An isoleucine on a helical face, ringed by a tyrosine, a glutamate, a lysine, an asparagine and an aspartate, marks the binding site on this HEPN domain-containing protein from Lachnospiraceae. The binder is a nanobody, numbered sequentially along its chain rather than by an antibody scheme. All structures here, and all judgments of whether binding rises or falls, are computed rather than measured.

Target sequence: MNSEDRKNLAKVRYERAVELLKAANILLKENDFKSANNRAFYSSEQAIKAVLSIIEKSSETHNGILSIFNMEFIHKPSQYFSKEDMKMFRSMGRIREASDYDDFYIANKAECENQVAQAKHILEKVYIYLNDNGVFENE

Starting nanobody: EVQLVESGGGVVQPGGSLRLSCVASRISVSKNVMAWYRQTPGNQRDWLATIFPDGSLFYADSVKGRFTVSRDNAKNTVYLQMNSLRPEDTALYYCRDLNRQYWGQGTLVTVSS

In silico complex, binder last:
Amino acid sequence: MNSEDRKNLAKVRYERAVELLKAANILLKENDFKSANNRAFYSSEQAIKAVLSIIEKSSETHNGILSIFNMEFIHKPSQYFSKEDMKMFRSMGRIREASDYDDFYIANKAECENQVAQAKHILEKVYIYLNDNGVFENE
Amino acid sequence: EVQLVESGGGVVQPGGSLRLSCVASRISVSKNVMAWYRQTPGNQRDWLATIFPDGSLFYADSVKGRFTVSRDNAKNTVYLQMNSLRPEDTALYYCRDLNRQYWGQGTLVTVSS
């Protein structure tokens, strides 16, 4: 995949991440906390997938995406991402999993607000990386 | 056209502090994503810190805890407060508007005895 194709894919994935975050905020305002938790997680996952497209990496599973991101940006030190970002993404995945599949899980507003805030944080960190890789270059 | 003018660079001893300023024209620093970068000879510009319109702050690990970004909307100025400076912080420091992709001219910081 050439550089322009990687940038285009990253842009599409990031735009989808932005749309998912907007949906999460709407669902949070409507007190649909489980759905908001789900959308917030998938927003951050799409944003991370956009980063991986720049380095031509991908996975069809959440654990695979997590593993690639950890190896490429956390285990190998980078100026853009930290261990705290990885911990945040991992925690969001656990909250999404509980929201989707745990019959006894009760989502609450404070936890959902944190999930949405964490998604926003991830998107902002990803924005900086994608910008420096020319994804938003204005010509 | 957008202009970004950095100032405040100079020579400082290790452990010292400097405050850099970036005065912007034809854009609002409060409405744009503003960032600081630095460059040493023979290397790419390294991202250091970013401030978003809503006030969210992000730092590269190499400067986290030592550098602080702030802004003064009335003066249309972004600041970089640099503390605990090290010889490896010696570089040309740039302000950047990430929305419009403009760079300033840079201000030189030298950290040496």

In the starting model, the binder's Trp47, Thr50, Phe52 and Phe58 gather around the target's Ile128. Toward one end of the site, the binder's Asp54 forms a salt bridge with the target's Lys120. Toward the other, the binder's Tyr37 and Arg96 engage the target's Asp132. Framework residues also reach a target loop carrying Gln79 and Tyr80.

Every mutation is in the binder. Each variant is built from, and compared with, the best design so far, called the parent sequence.

## Positions 52, 58, 98 and 101

Should Phe52Gly/Phe58Leu/Leu98Met/Gln101Glu be considered a downgrade from the parent sequence? Yes, it is predicted to be a large one.

In CDR2 of the parent, Phe52 lies against the target's Glu124, Tyr127 and Ile128, and Phe58 covers His121, Glu124, Lys125 and Ile128. In CDR3, Leu98 touches the target's Asn131 and Gln101 hydrogen-bonds to it. The variant has no reliable bound structure. Removing both rings plausibly strips away much of the packing, but no single mutation can be blamed.

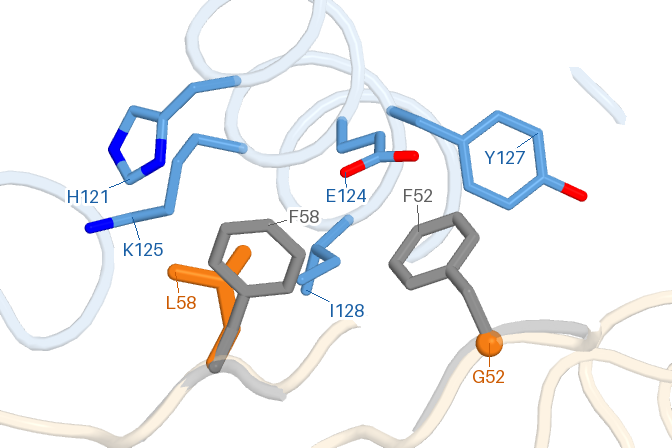
Phe52Gly and Phe58Leu overlaid on the parent's pose near His121, Glu124, Lys125, Tyr127 and Ile128, with old side chains gray, new ones orange and target residues blue. Here and below, any dashes link polar atoms that lie close in one sampled model; some don't hold up in repeat predictions, and the text doesn't count them.

## Position 58

Does Phe58Leu alone damage binding to the target? It doesn't; predicted binding improves.

Leucine keeps contact with the target's Glu124 and Lys125 but gives up His121 and Ile128. The binder's Phe52 also loses its packing against Tyr127 and Ile128. Leucine is still hydrophobic and can rest on the carbon stems of charged side chains, which may be why it is tolerated, but these lost contacts do not explain a gain. This variant becomes the parent sequence.

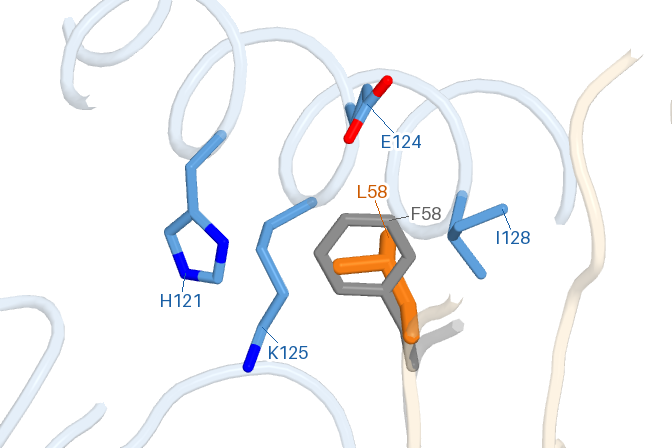
Phe58Leu beside the target's His121, Glu124, Lys125 and Ile128.

## Positions 52, 58, 59 and 98

After Phe52Thr/Leu58Met/Tyr59Gly/Leu98Glu, does the nanobody bind more or less avidly? Much less avidly, the prediction suggests.

In the parent, Phe52 and Leu58 both rest on the target's Glu124, while Tyr59 has no lasting contact. Leu98 now lies against the target's Tyr127 and Asn131, with a backbone hydrogen bond to the latter. The variant cannot be placed with confidence. Threonine offers less surface than phenylalanine, and Glu98 would bring negative charge toward the target's Asp132, so there are several possible causes. The parent sequence stands.

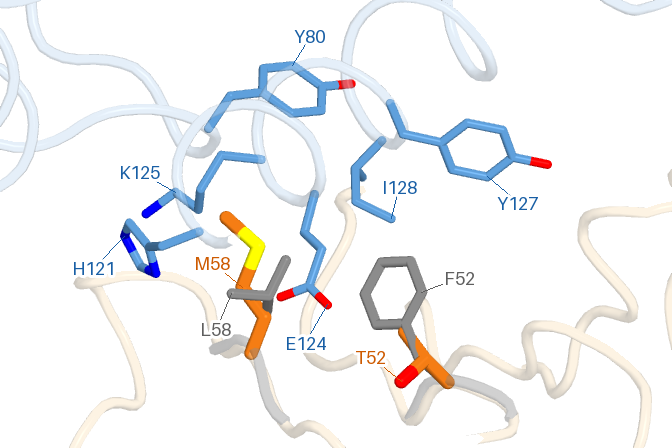
Phe52Thr and Leu58Met overlaid on the parent's pose, with the target's Tyr80, His121, Glu124, Lys125, Tyr127 and Ile128.

## Positions 50, 52, 54 and 99

Is Thr50Ile/Phe52Arg/Asp54Glu/Asn99Phe deleterious to binding? Yes, it is predicted to be severely so.

The parent's Thr50 touches the target's Ile128, Phe52 touches Glu124, and Asn99 only grazes Tyr127. Asp54 pairs with the target's Lys120 while sitting near the like-charged Glu124. Arginine might seem a good partner for that glutamate, and isoleucine a good match for Ile128, yet no dependable complex emerges. All four replacements are longer or bulkier, so crowding is one possible reason.

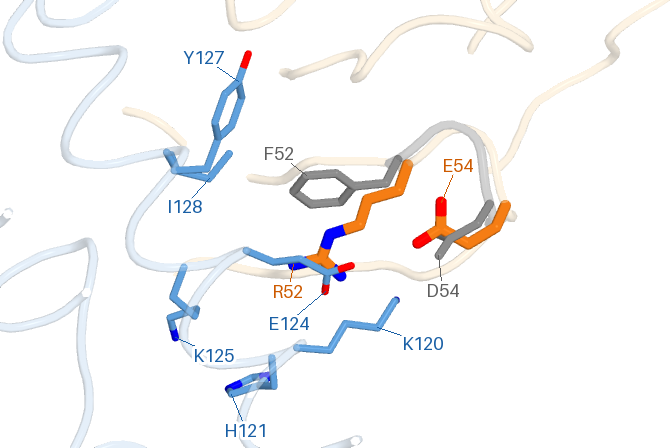
Phe52Arg and Asp54Glu overlaid on the parent's pose, with the target's Lys120, His121, Glu124, Lys125, Tyr127 and Ile128.

## Position 33

Does Val33Trp raise, lower or preserve binding? It lowers predicted binding sharply.

Val33, in CDR1, rests against the target's Tyr127, and tryptophan does the same. The binder's Leu98, however, loses its packing against Tyr127 and Asn131. The large indole ring seems to gain no new partner while displacing a neighbor, so valine stays.

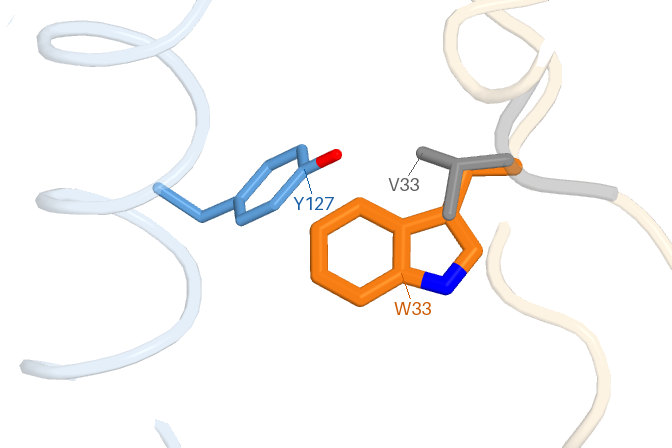
Val33Trp beside the target's Tyr127.

## Positions 33, 59, 98 and 101

What happens to binding with Val33Ile/Tyr59Arg/Leu98Met/Gln101Met? It is predicted to get much weaker.

Val33 and Leu98 share the target's Tyr127 in the parent. Gln101 just brushes the target's Asn131 and Phe136, and Tyr59 has no stable partner. The mutations at 33 and 98 are conservative, but the variant's position on the target is uncertain, and the old contacts do not reveal the cause.

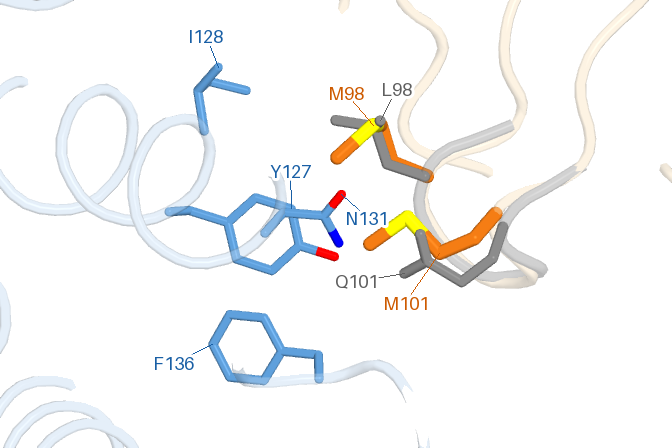
Leu98Met and Gln101Met overlaid on the parent's pose, with the target's Tyr127, Ile128, Asn131 and Phe136.

## Positions 50, 54, 59 and 98

Is Thr50Pro/Asp54Asn/Tyr59Phe/Leu98Glu a downgrade from the parent sequence? Yes, a steep one by prediction.

No trustworthy binding arrangement is found. Proline could distort the strand that holds Thr50 against the target's Ile128, and Asn54 cannot form the salt bridge to Lys120. Glu98 again puts a charge where leucine meets Tyr127 and Asn131, while Phe59 removes a hydroxyl from a residue with no regular target contact. These effects cannot be separated, and the parent still carries only Phe58Leu.

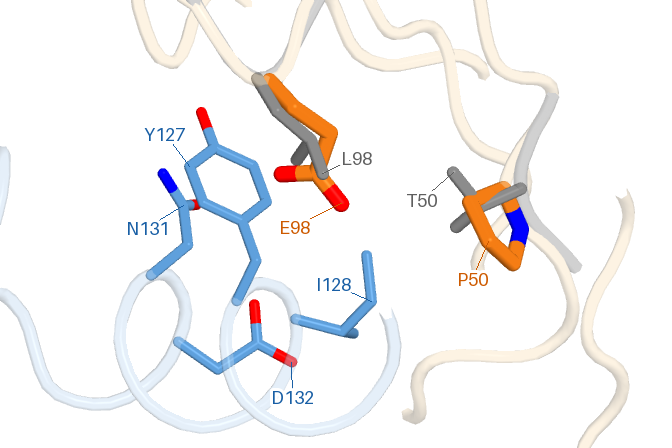
Thr50Pro and Leu98Glu overlaid on the parent's pose, with the target's Tyr127, Ile128, Asn131 and Asp132.

## Positions 54, 58, 98 and 101

Does Asp54Gly/Leu58Phe/Leu98Met/Gln101Ser damage binding? It doesn't; computed binding improves.

The restored Phe58 again spans the target's His121, Glu124, Lys125 and Ile128. The binder's Phe52 regains Tyr127 and Ile128, and its Ala60 regains Gln79. Met98 trades Tyr127 for Ile128 while keeping both the packing and the backbone hydrogen bond at Asn131.

Neither Gly54 nor Ser101 holds a persistent contact. The salt bridge to the target's Lys120 disappears, as does a hydrogen bond from the binder's Ser56 to that lysine, but so does the clash of charges with Glu124.

Fuller burial of Ile128 and less repulsion may account for the gain, though no mutation can take the credit alone. Leu98Met also appears in two losing variants, and leucine earlier beat phenylalanine at 58, so context seems to matter. All four mutations pass into the new parent sequence.

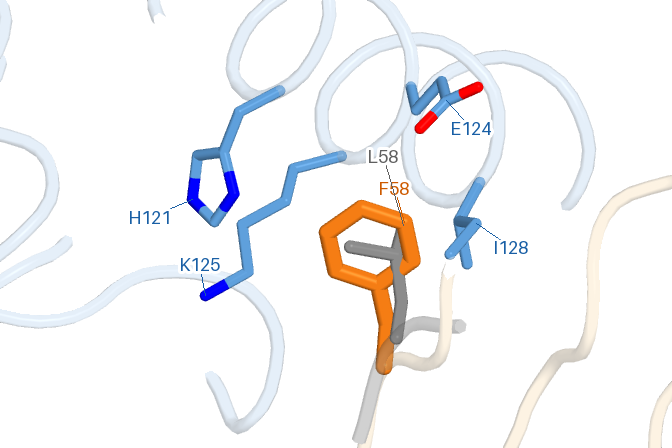
Leu58Phe beside the target's His121, Glu124, Lys125 and Ile128.

## Position 52

After Phe52Pro, does the nanobody bind more or less avidly? Far less avidly, according to the model.

The parent's ring lies across the target's Glu124, Tyr127 and Ile128, whereas the variant has no well-defined placement. Proline is nonpolar but probably too small to cover that surface, and it may also bend CDR2 out of shape. Phe52 is kept.

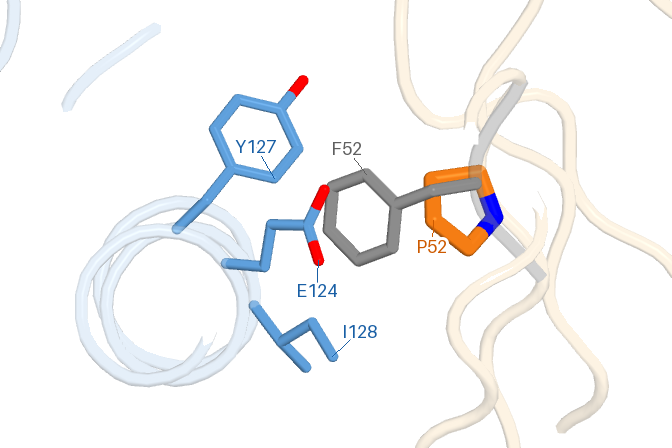
Phe52Pro overlaid on the parent's pose, with the target's Glu124, Tyr127 and Ile128.

## Position 98

Is Met98Lys deleterious to binding? Yes, strongly so in the prediction.

Methionine nestles against the target's Ile128 and Asn131, and its backbone hydrogen-bonds to Asn131. With lysine, the complex is no longer reliably modelled. The two side chains have similar reach, so the likely problem is a charge next to the hydrophobic Ile128, even with the target's Asp132 nearby.

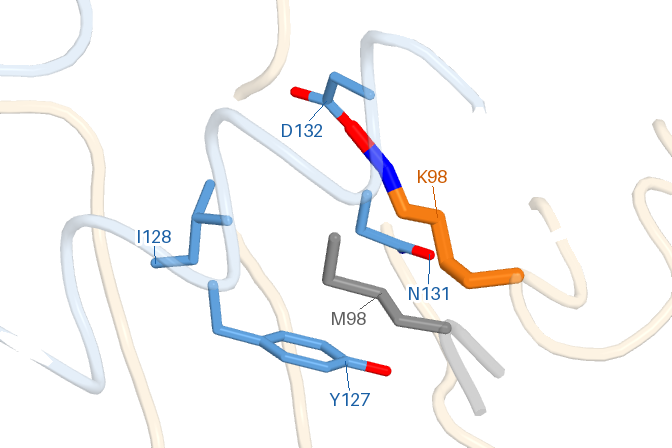
Met98Lys with the target's Tyr127, Ile128, Asn131 and Asp132.

## Position 50

Does Thr50Asn raise, lower or preserve binding? It lowers computed binding considerably.

Asparagine still touches the target's Ile128. Farther away, the backbone hydrogen bonds linking the binder's Asp61 and Ser62 to the target's Gln79 are lost. Exchanging threonine's compact, branched side chain for a polar amide may shift how the nanobody sits, enough to loosen its hold on the loop. Thr50 is retained.

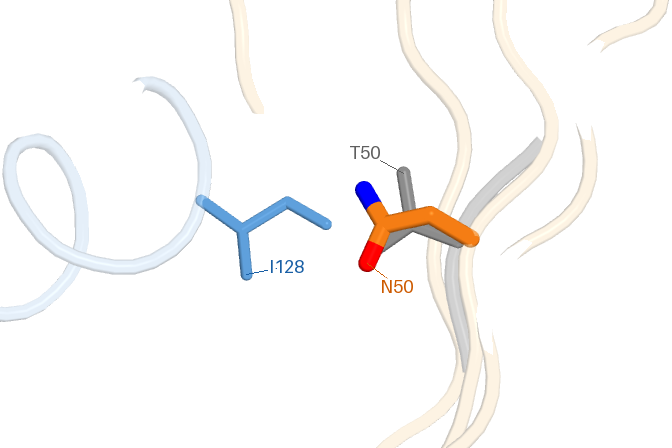
Thr50Asn beside the target's Ile128.

## Position 58 again

What happens to binding with Phe58Ser? It is expected to weaken greatly.

Serine only skims the target's Lys125 and Ile128, and leaves His121 and Glu124 altogether. The binder's Phe52 loses Tyr127, and Asp61 and Ser62 lose their backbone hydrogen bonds to Gln79, although Trp47 gains one. Since both leucine and phenylalanine serve here in their own backgrounds, the position appears to need hydrophobic bulk that serine lacks.

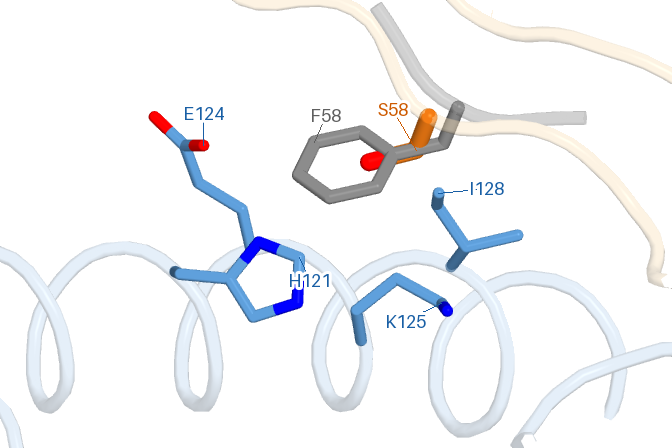
Phe58Ser beside the target's His121, Glu124, Lys125 and Ile128.

## Position 56

Should Ser56Asn count as a downgrade from the parent sequence? Yes, the predicted drop is large.

In this parent, Ser56 of CDR2 hydrogen-bonds to the target's Glu124. Asparagine can also donate hydrogen bonds, yet the variant yields no convincing complex. Its longer side chain may not fit the geometry that suits a short hydroxyl, so serine stays.

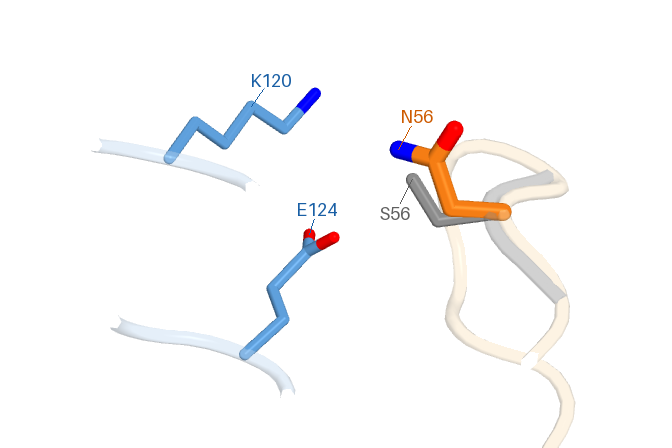
Ser56Asn overlaid on the parent's pose, with the target's Lys120 and Glu124.

## Position 52 again

Does Phe52Lys damage binding? It does; predicted binding suffers badly.

Lysine could in principle pair with the target's Glu124, but no bound arrangement is firmly predicted. A thin, charged chain is probably a poor substitute for a ring that also covers Tyr127 and Ile128. Every variant tried without Phe52 fares much worse, which is consistent with a need for broad nonpolar packing.

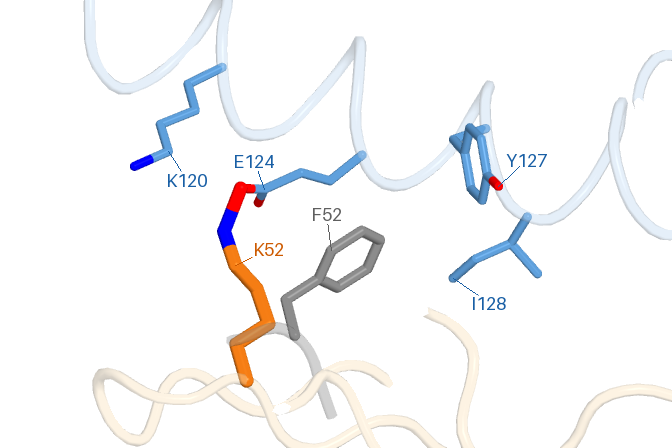
Phe52Lys with the target's Lys120, Glu124, Tyr127 and Ile128.

## Position 98 again

After Met98Arg, does the nanobody bind more or less avidly? Much less avidly, the calculation indicates.

Arginine replaces the methionine that lies against the target's Ile128 and Asn131, and the binding mode becomes uncertain. The target's Asp132 already has a partner in the binder's Arg96, so another positive charge may add little while spoiling the packing. Methionine is kept.

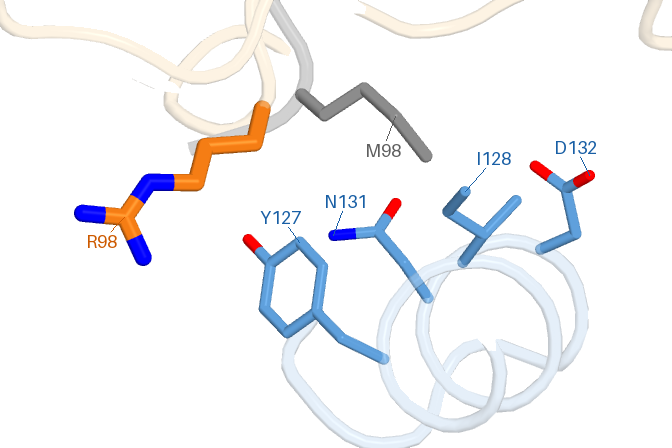
Met98Arg overlaid on the parent's pose, with the target's Tyr127, Ile128, Asn131 and Asp132.

## The resulting design

The best design overall is Asp54Gly/Leu98Met/Gln101Ser, with position 58 back at its original phenylalanine. It is predicted to bind far better than the starting nanobody, and its interface is modelled with confidence.

Final nanobody: EVQLVESGGGVVQPGGSLRLSCVASRISVSKNVMAWYRQTPGNQRDWLATIFPGGSLFYADSVKGRFTVSRDNAKNTVYLQMNSLRPEDTALYYCRDMNRSYWGQGTLVTVSS

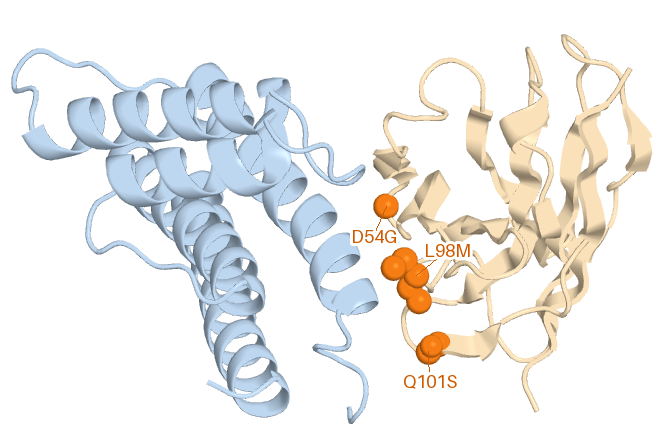
The whole final complex, with the target pale blue, the binder pale orange and the side chains that differ from the start shown as orange spheres.

## What this target wants

The predictions favor a largely nonpolar cover over the target's Ile128, supplied by the binder's Trp47, Thr50, Phe52, Phe58 and Met98. They favor phenylalanine at 52, a sizeable hydrophobic residue at 58 and an uncharged one such as methionine or leucine at 98. Compact side chains suit positions 50 and 33, where threonine meets Ile128 and valine meets Tyr127.

Polar contacts line the rim of the favored model. The binder's Ser56 hydrogen-bonds to Glu124, Asp61 and Ser62 hold Gln79, and Tyr37 and Arg96 engage Asp132, while Arg96 and the backbone of Met98 bond to Asn131. Of Ser56, Asp61, Ser62, Tyr37 and Arg96, only Ser56 is tested by mutation. The salt bridge to Lys120 appears dispensable, at least alongside the other changes in the best design.

The predictions argue against charge at 52 or 98, proline at 52, tryptophan at 33, serine at 58, and asparagine at 50 or 56. Although the site is rich in charged residues, the favored binder meets its center with nonpolar side chains and keeps its salt bridge at the edge.